# Side-chain requirements of a minibinder for a DUF3293 protein

The target was a DUF3293 domain-containing protein from *Pseudoroseomonas*, and the sequence used may represent only one domain of it.

Target sequence: MHSACTPFLEIYRATLYHVTNPPYCLTIRLDGRRHPGLDRLLGRHGARRAVFITAWNPWSRAAGLAANRRAQARLRARLREAPGLRVLRGFGAWPEAPEKGEESLLALGLDAEAGAALGRAFRQNAVVVLRRGAPAALLCLR

The site combined a helix near the target's N-terminus (T6 to Y12) with a loop spanning W59 to A62, bordered by W94, K100, E102 and R142. The starting binder, of 66 residues, met this surface mainly through its second and third helices.

Starting binder sequence: EVDLDTLKTPAEWAEFLAKFIKENAEEISPKERYLYEKHLRKARAGTITPEEVELARMLVENFRAN

Predicted complex (target, then binder):
């Protein structure tokens, strides 16, 4: 069975999922390992789960910068309306061209089901789901 | 629009991908470009596997559908 994620799996796994929200600076990888820095961040905010999500480049197709920024603002607004979430700035970059990436958000307290629903609403192929004490996982949305 | 089922050899895929990348340069995201360029490189070298051809096909289909 093939999903819309299948042709992109290599690049999704190679992507560096940066949290770039001072005072926090850390990088999440899809490498099968626990991330102690992320576990500490989650703990400080009383969260057991998070989702790393973007609204940029729907269906992994190029969109203009203005359209990407508008979609990201809408995503941020949707996340701010949910009770109990803490939203941090992020950036999904790839190692061979780290300046080429997507503005992203780390939503502390957002569970995988709600993150999937938001990702689909913003026409994303995947989101990264996080749980304290567990490796980051890619969740394919179609 | 080229019917992808007509592409049978690595050389045919290389010719198609090179043209496709050039013609769609402004609509291809950086993630797509990385993947297309990798597939093109392997097709030109004759080292692209049937599995990798299928990934390239799916990538083009994603572009065409969205």
């Amino acid at each position: 069975m093939h999903s819309a994620c299948t042709p992109f799996l290599e690049i999704y796994r190679a992507t560096l999922y940066h949290v770039t929200n001072p005072p926090y600076c850390l990088t999440i990888r899809l490498d099968g390992r626990r991330h102690p820095g992320l576990d500490r961040l989650l703990g400080r905010h009383g969260a057991r789960r998070a989702v790393f999500i973007t609204a940029w480049n729907p269906w992994s197709r190029a969109a203009g910068l203005a359209a990407n920024r508008r979609a990201q603002a809408r995503l941020r607004a949707r996340l701010r309306e949910a009770p109990g979430l803490r939203v941090l700035r992020g950036f999904g970059a790839w190692p061979e061209a780290p300046e080429k990436g997507e503005e992203s958000l780390l939503a502390l307290g957002l569970d995988a089901e709600a993150g999937a629903a938001l990702g689909r609403a913003f026409r994303q192929n995947a989101v990264v789901v996080l749980r304290r004490g567990a490796p980051a996982a890619l969740l394919c949305l179609r | 629009e080229v019917d992808l089922d007509t592409l049978k050899t690595p050389a045919e895929w290389a010719e198609f991908l090179a043209k496709f990348i050039k013609e769609n340069a402004e609509e291809i995201s950086p993630k797509e470009r990385y993947l297309y360029e990798k597939h093109l490189r392997k097709a030109r070298a004759g080292t692209i596997t049937p599995e990798e051809v299928e990934l390239a096909r799916m990538l083009v289909e994603n572009f065409r559908a969205n």

All structures and binding changes were computed rather than measured. Mutations always refer to the binder, and each design was compared with the parent sequence, the best design up to that point.

## 1. L55Y/N66L

L55Y/N66L was predicted to bind far more weakly than the parent sequence. L55 had rested against target T6, while the terminal N66 had hydrogen-bonded to target W59. Leucine lacks that polar side chain and tyrosine adds bulk, but no reliable complex emerged to distinguish these explanations.

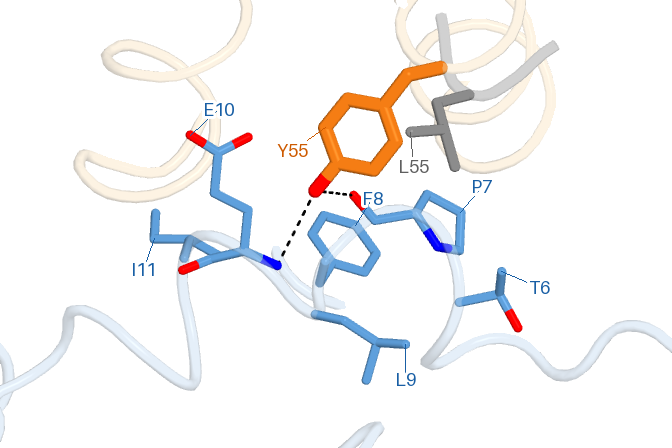
L55Y near target T6 to I11, with the old side chain gray, the new one orange and target residues blue. Only one of the repeated predictions is pictured each time, with dashes for its possible hydrogen bonds; the description keeps to bonds found in a majority of the models.

## 2. K38R/M58K

The predicted effect of K38R/M58K on binding was a reduction. R38 preserved the salt bridge to target E10, but K58 touched only target P7, whereas methionine had also reached H2 and T6. The lost packing plausibly outweighed new contacts from binder P30 and K31.

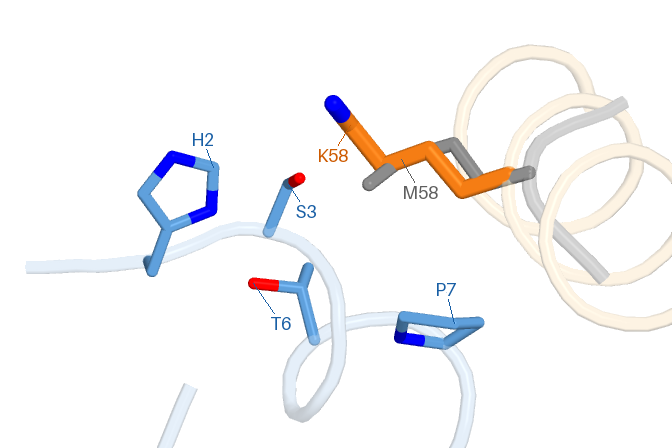
M58K beside target H2, S3, T6 and P7.

## 3. I21M/P30V

With I21M/P30V, binding was expected to be better. Position 21, in the first helix, made no lasting target contact with either side chain. At the start of the second helix, valine retained proline's contact with target K100 and added one with W94. This hydrophobic packing was the likelier cause, although it was not tested alone. Both mutations entered the parent sequence.

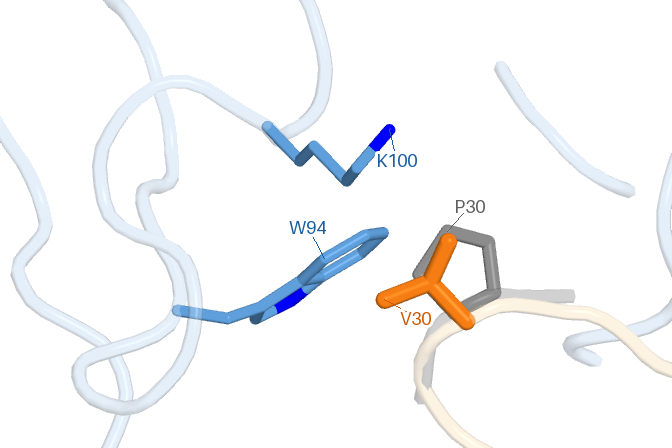
P30V beside target W94 and K100.

## 4. S29Y/E32Y

For S29Y/E32Y, the prediction was much worse binding. S29, in the loop before the second helix, had hydrogen-bonded to the backbone of target S60, and E32 had paired with target R61. No dependable pose was found, perhaps because two aromatic rings crowded this target loop.

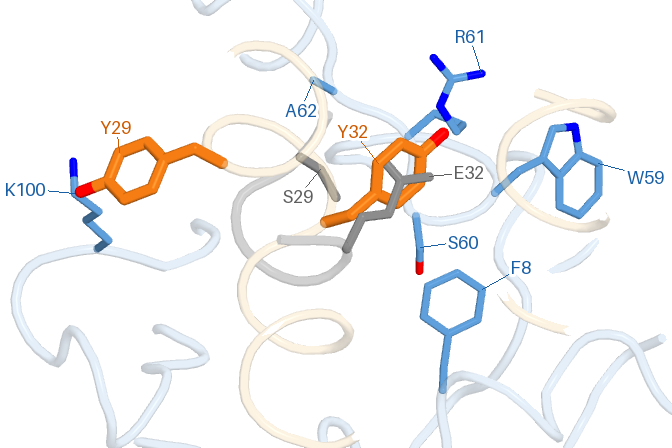
S29Y/E32Y laid onto the parent's pose, near target F8, S60, R61 and A62.

## 5. K31I/E32D

Carrying K31I/E32D, the binder was predicted to fall far short of the parent sequence. I31 still touched target I11 and W94 but lost lysine's salt bridge to E102 and hydrogen bond to S60. The shorter D32 bonded to target S60 instead of R61, and binder S29 lost its hydrogen bond. New bonds from binder E27 apparently did not compensate.

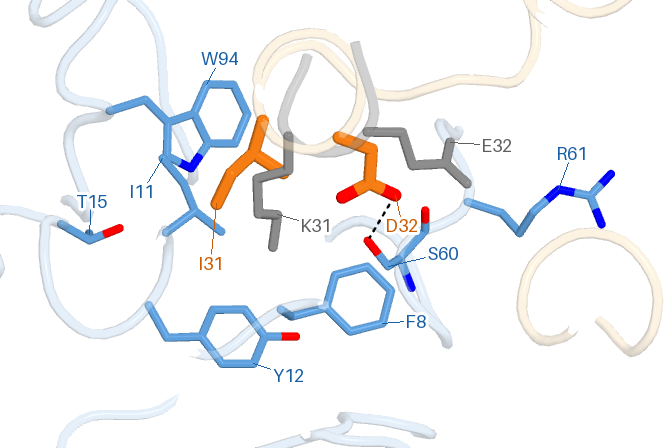
K31I/E32D among target F8, I11, S60, R61 and W94.

## 6. S29D/L35E

S29D/L35E moved predicted binding sharply downward. L35, in the second helix, had lain against target F8 and I11, a nonpolar patch where burying a carboxylate would be costly. Replacing S29 also endangered its hydrogen bond, and the complex could not be modelled with confidence.

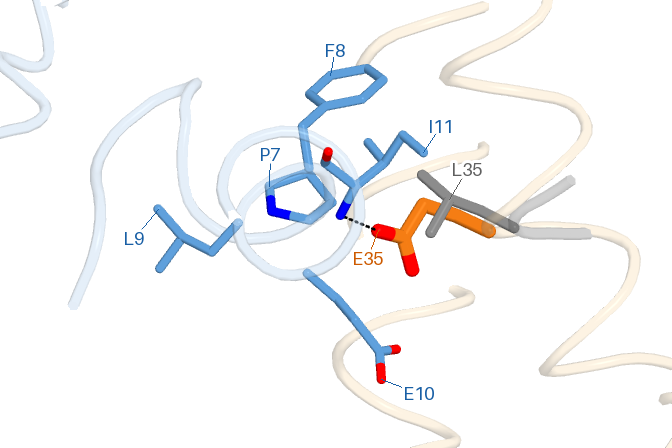
L35E beside target P7, F8, E10 and I11.

## 7. M58W/F63M

M58W/F63M was computed to bind much more weakly than the parent sequence. In the third helix, W58 exchanged target T6 for H2 while retaining P7. M63 stayed against target R61 but lost the backbone hydrogen bond made by F63. Binder V30 and N62 also lost packing, suggesting a shift across the interface.

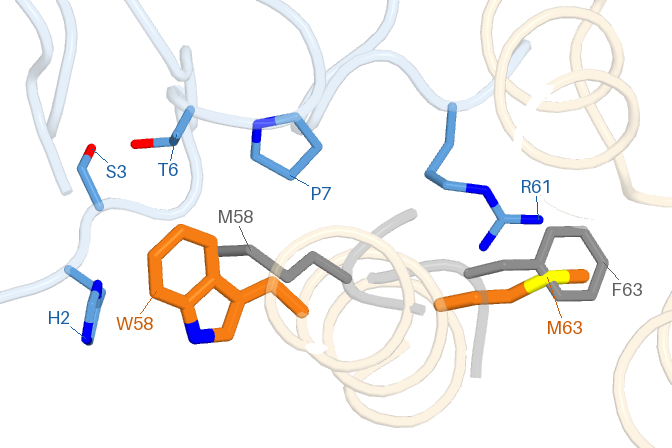
M58W/F63M with target H2, T6, P7 and R61.

## 8. I28M/M58W

The modelled effect of I28M/M58W was a large reduction in binding, with no credible pose. The loop residue I28 had only grazed target A62. Since both designs containing W58 fared badly, the rigid indole probably fitted target T6 and P7 less well than flexible methionine.

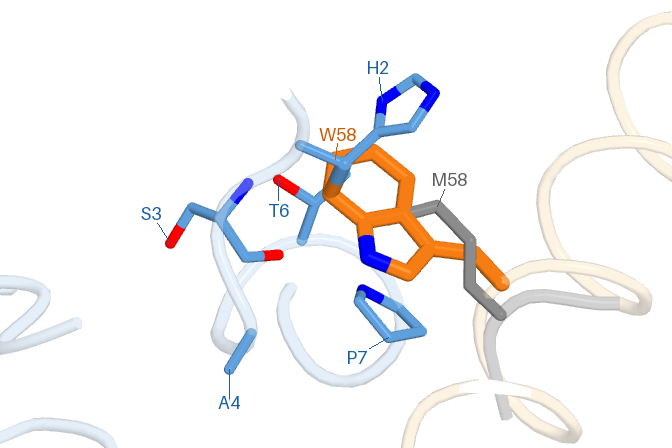
M58W near target H2, A4, T6 and P7.

## 9. Y34A/L35K

With Y34A/L35K, binding was likely to be far poorer. Both original residues had covered target I11, and L35 had also covered F8. Removing a ring and introducing a charge presumably spoiled this hydrophobic contact, although the pose was too uncertain to show how.

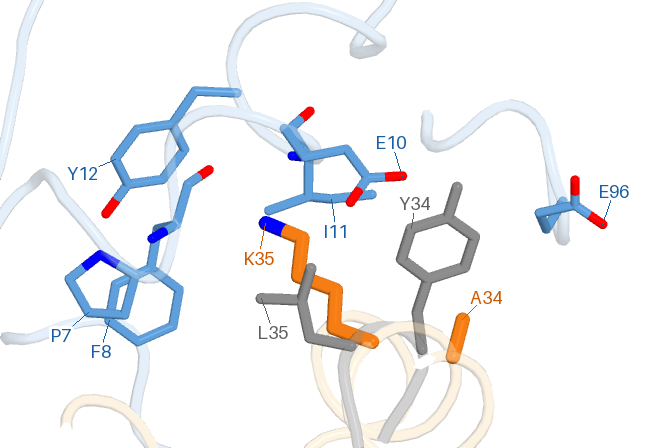
Y34A/L35K laid onto the parent's pose, near target F8, E10 and I11.

## 10. E32W/F63W

For E32W/F63W, much worse binding was predicted. W63 retained the contacts with target R61, while W32 gave up its salt bridge and spread across target F8, I11, Y12 and S60. However, binder S29 lost its hydrogen bond to target S60, and V30 left target W94. The added bulk appeared to displace useful neighbouring contacts.

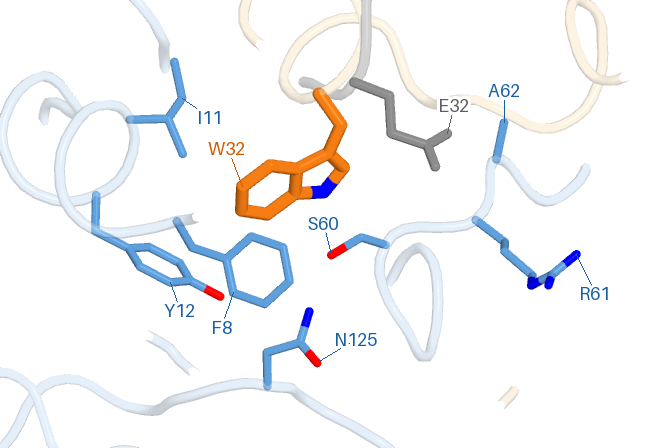
E32W among target F8, I11, Y12, S60 and R61.

## 11. E27K/E32A

With E27K/E32A included, the binder was expected to outbind the parent sequence. K27, in the first helix, formed a backbone hydrogen bond with target A62 despite bringing a like charge near R61. A32 lost the R61 salt bridge and only brushed target F8 and S60. Meanwhile, binder M58 reached target H2 and N66 bonded to target R142. Alanine may have let the binder settle more favorably, but neither mutation was isolated. Both were carried forward.

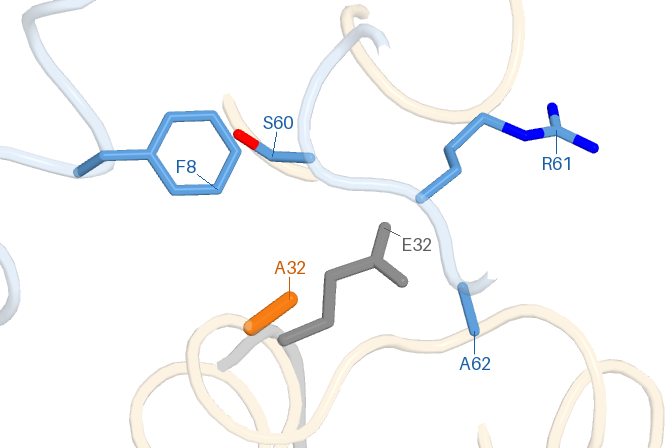
E32A near target F8, S60, R61 and A62.

## 12. E26L/K38G

E26L/K38G shifted predicted binding downward. Position 26 scarcely reached target A62 before or after mutation. Glycine at 38 removed the salt bridge to target E10 and may have loosened the second helix, losses that a new contact between binder L35 and target E10 seemingly did not offset.

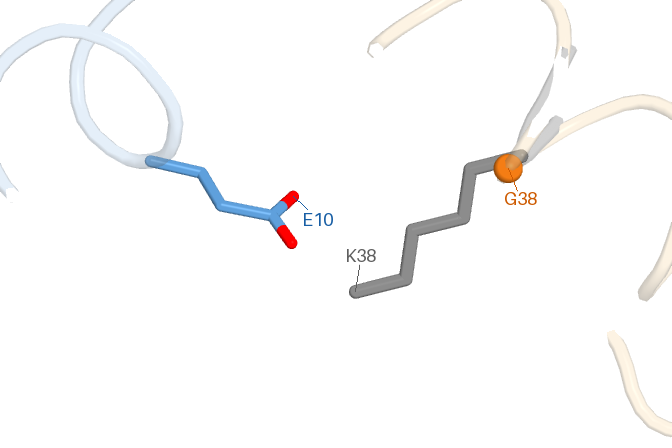
K38G opposite target E10.

## 13. L35F/N62L

L35F/N62L was predicted to bind far more weakly than the parent sequence and gave no trustworthy pose. N62, in the third helix, had touched target F8 and hydrogen-bonded to R142 and the W59 backbone. A leucine side chain cannot supply those bonds, and F35 may have been too large beside target F8 and I11.

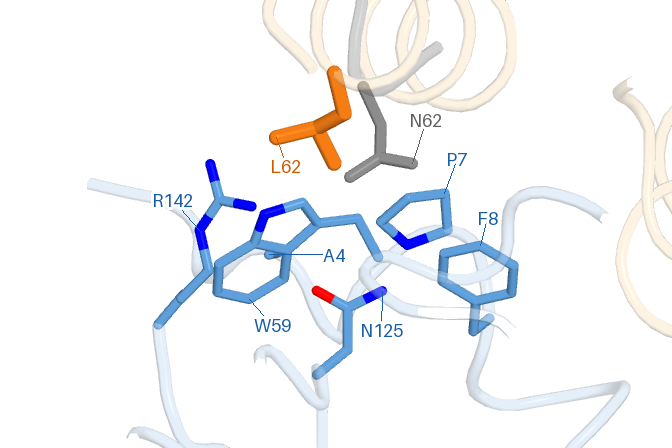
N62L among target F8, W59, N125 and R142.

## 14. L35I/K38L

The computed effect of L35I/K38L was a large reduction in binding, without a reliable complex. Leucine at 38 could not form the salt bridge to target E10. Isoleucine kept position 35 hydrophobic, but its branching next to the backbone may have suited target F8 and I11 less well.

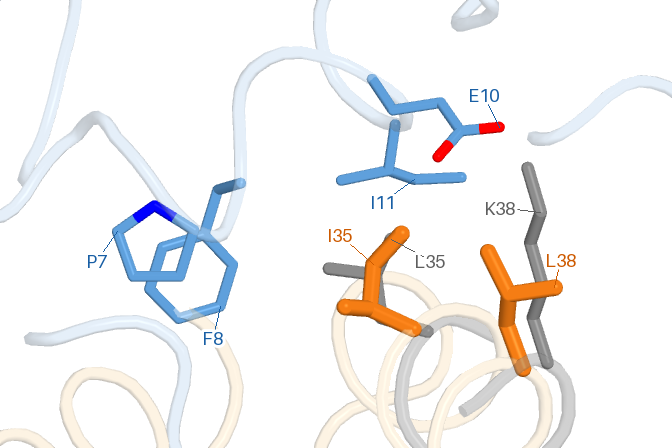
L35I/K38L facing target P7, F8, E10 and I11.

## 15. N62K/F63P

With N62K/F63P, binding was expected to be much poorer. Lysine would put a positive charge where asparagine had bonded to target R142. Proline would remove the ring lying against target R61 and probably distort the third helix. Both explanations remained tentative because the pose was unresolved.

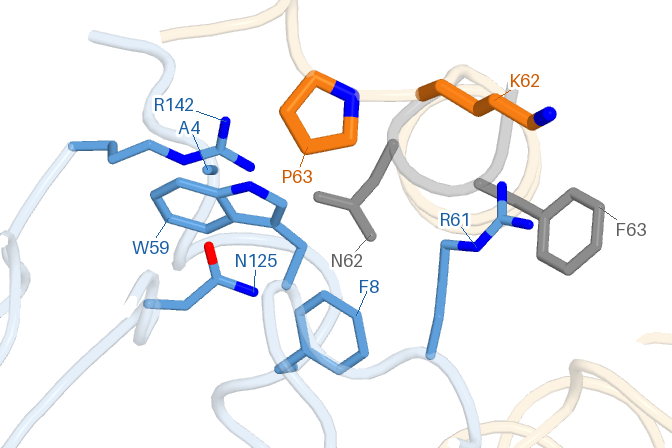
N62K/F63P laid onto the parent's pose, near target F8, W59, R61 and R142.

## 16. K31Q/N66Q

For K31Q/N66Q, the prediction was far worse binding. Q31 kept target I11 and bonded to T15, but lost Y12, S60, W94 and the E102 salt bridge. Q66 retained target W59 but lost its bond to R142. Together with design 5, this suggested that position 31 needed lysine's reach and charge.

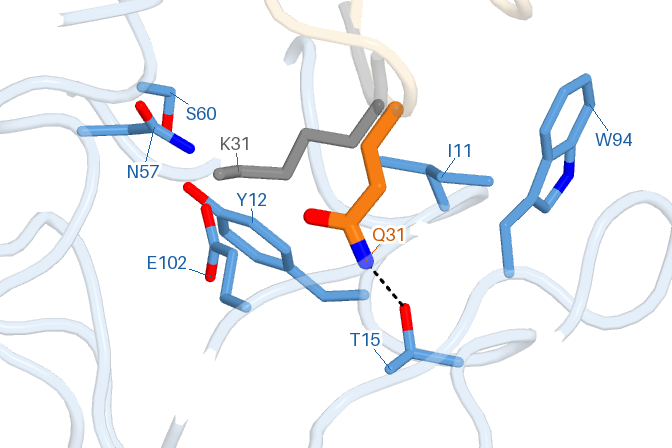
K31Q among target I11, Y12, T15, W94 and E102.

## 17. V30A/L55N

Carrying V30A/L55N, the binder was predicted to underperform the parent sequence by a wide margin. A30 touched target K100 but no longer W94, and the polar N55 only skimmed target T6 and P7. Hydrophobic packing thus thinned at both edges of the site, a plausible cause of the decline.

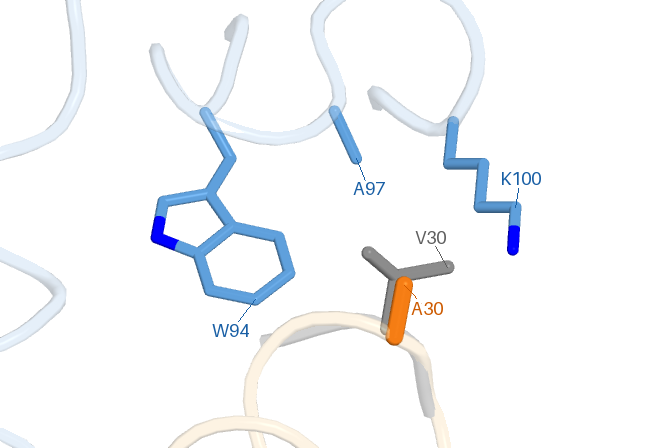
V30A near target W94, A97 and K100.

## 18. K27Y/L59F

K27Y/L59F sent predicted binding steeply downward, and no convincing complex was obtained. K27 had bonded to target A62 through its backbone, which tyrosine could in principle also do. L59 had fitted against target P7 and F8, so crowding by phenylalanine was a possible explanation.

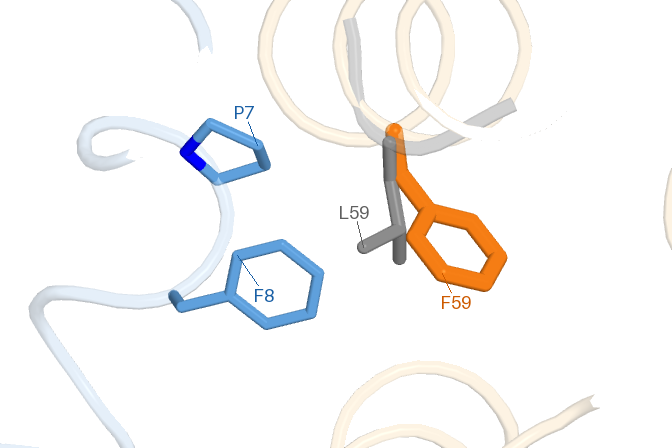
L59F beside target P7 and F8.

## 19. A32E/R64Y

A32E/R64Y was computed to bind more weakly than the parent sequence. Position 64 had no persistent target contact in either form. E32 restored the salt bridge to target R61, while the backbone hydrogen bond of binder K27 moved from target A62 to R61. This was consistent with alanine allowing a better fit, although an indirect effect of Y64 could not be excluded.

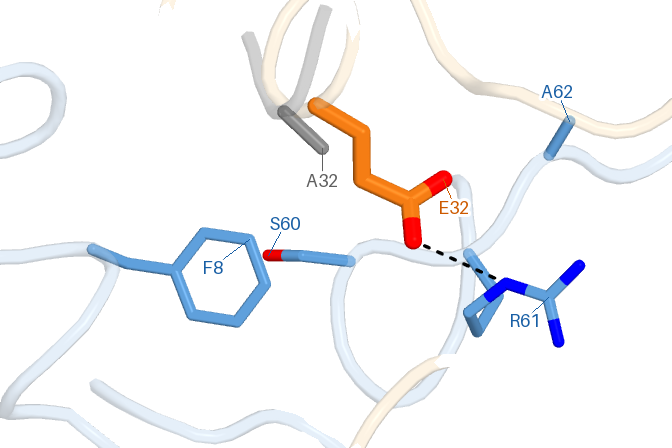
A32E near target F8, S60, R61 and A62.

## The preferred design and the demands of the site

Design 11, carrying I21M/E27K/P30V/E32A, was the best overall. It was predicted to bind far better than the starting binder, through a confidently modelled interface.

Final binder sequence: EVDLDTLKTPAEWAEFLAKFMKENAEKISVKARYLYEKHLRKARAGTITPEEVELARMLVENFRAN

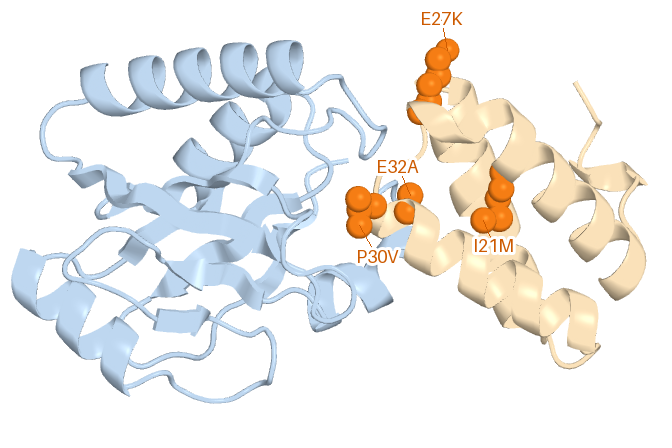
The final complex, with the target pale blue, the binder pale orange and side chains differing from the start as orange spheres.

Because mutations were made in pairs, the preferences at individual positions remained inferences. The predictions favored moderately sized hydrophobic residues against the target's N-terminal helix: leucine at binder positions 35, 55 and 59 and methionine at 58, supported by Y34. Binder V30 extended this packing to target W94, and F63 covered target R61.

Around these contacts, they favored lysine at 31 for target E102, a positive side chain at 38 for target E10, serine at 29 for the target S60 backbone, and asparagine at 62 and 66 for target W59 and R142. Position 32 fared best as alanine, alongside K27, even without a salt bridge. The changes to avoid, on these predictions, were larger aromatic residues at 29, 32, 35, 55, 58 or 59, charges against the nonpolar patch, and removal of the lysine and asparagine interactions that bordered it.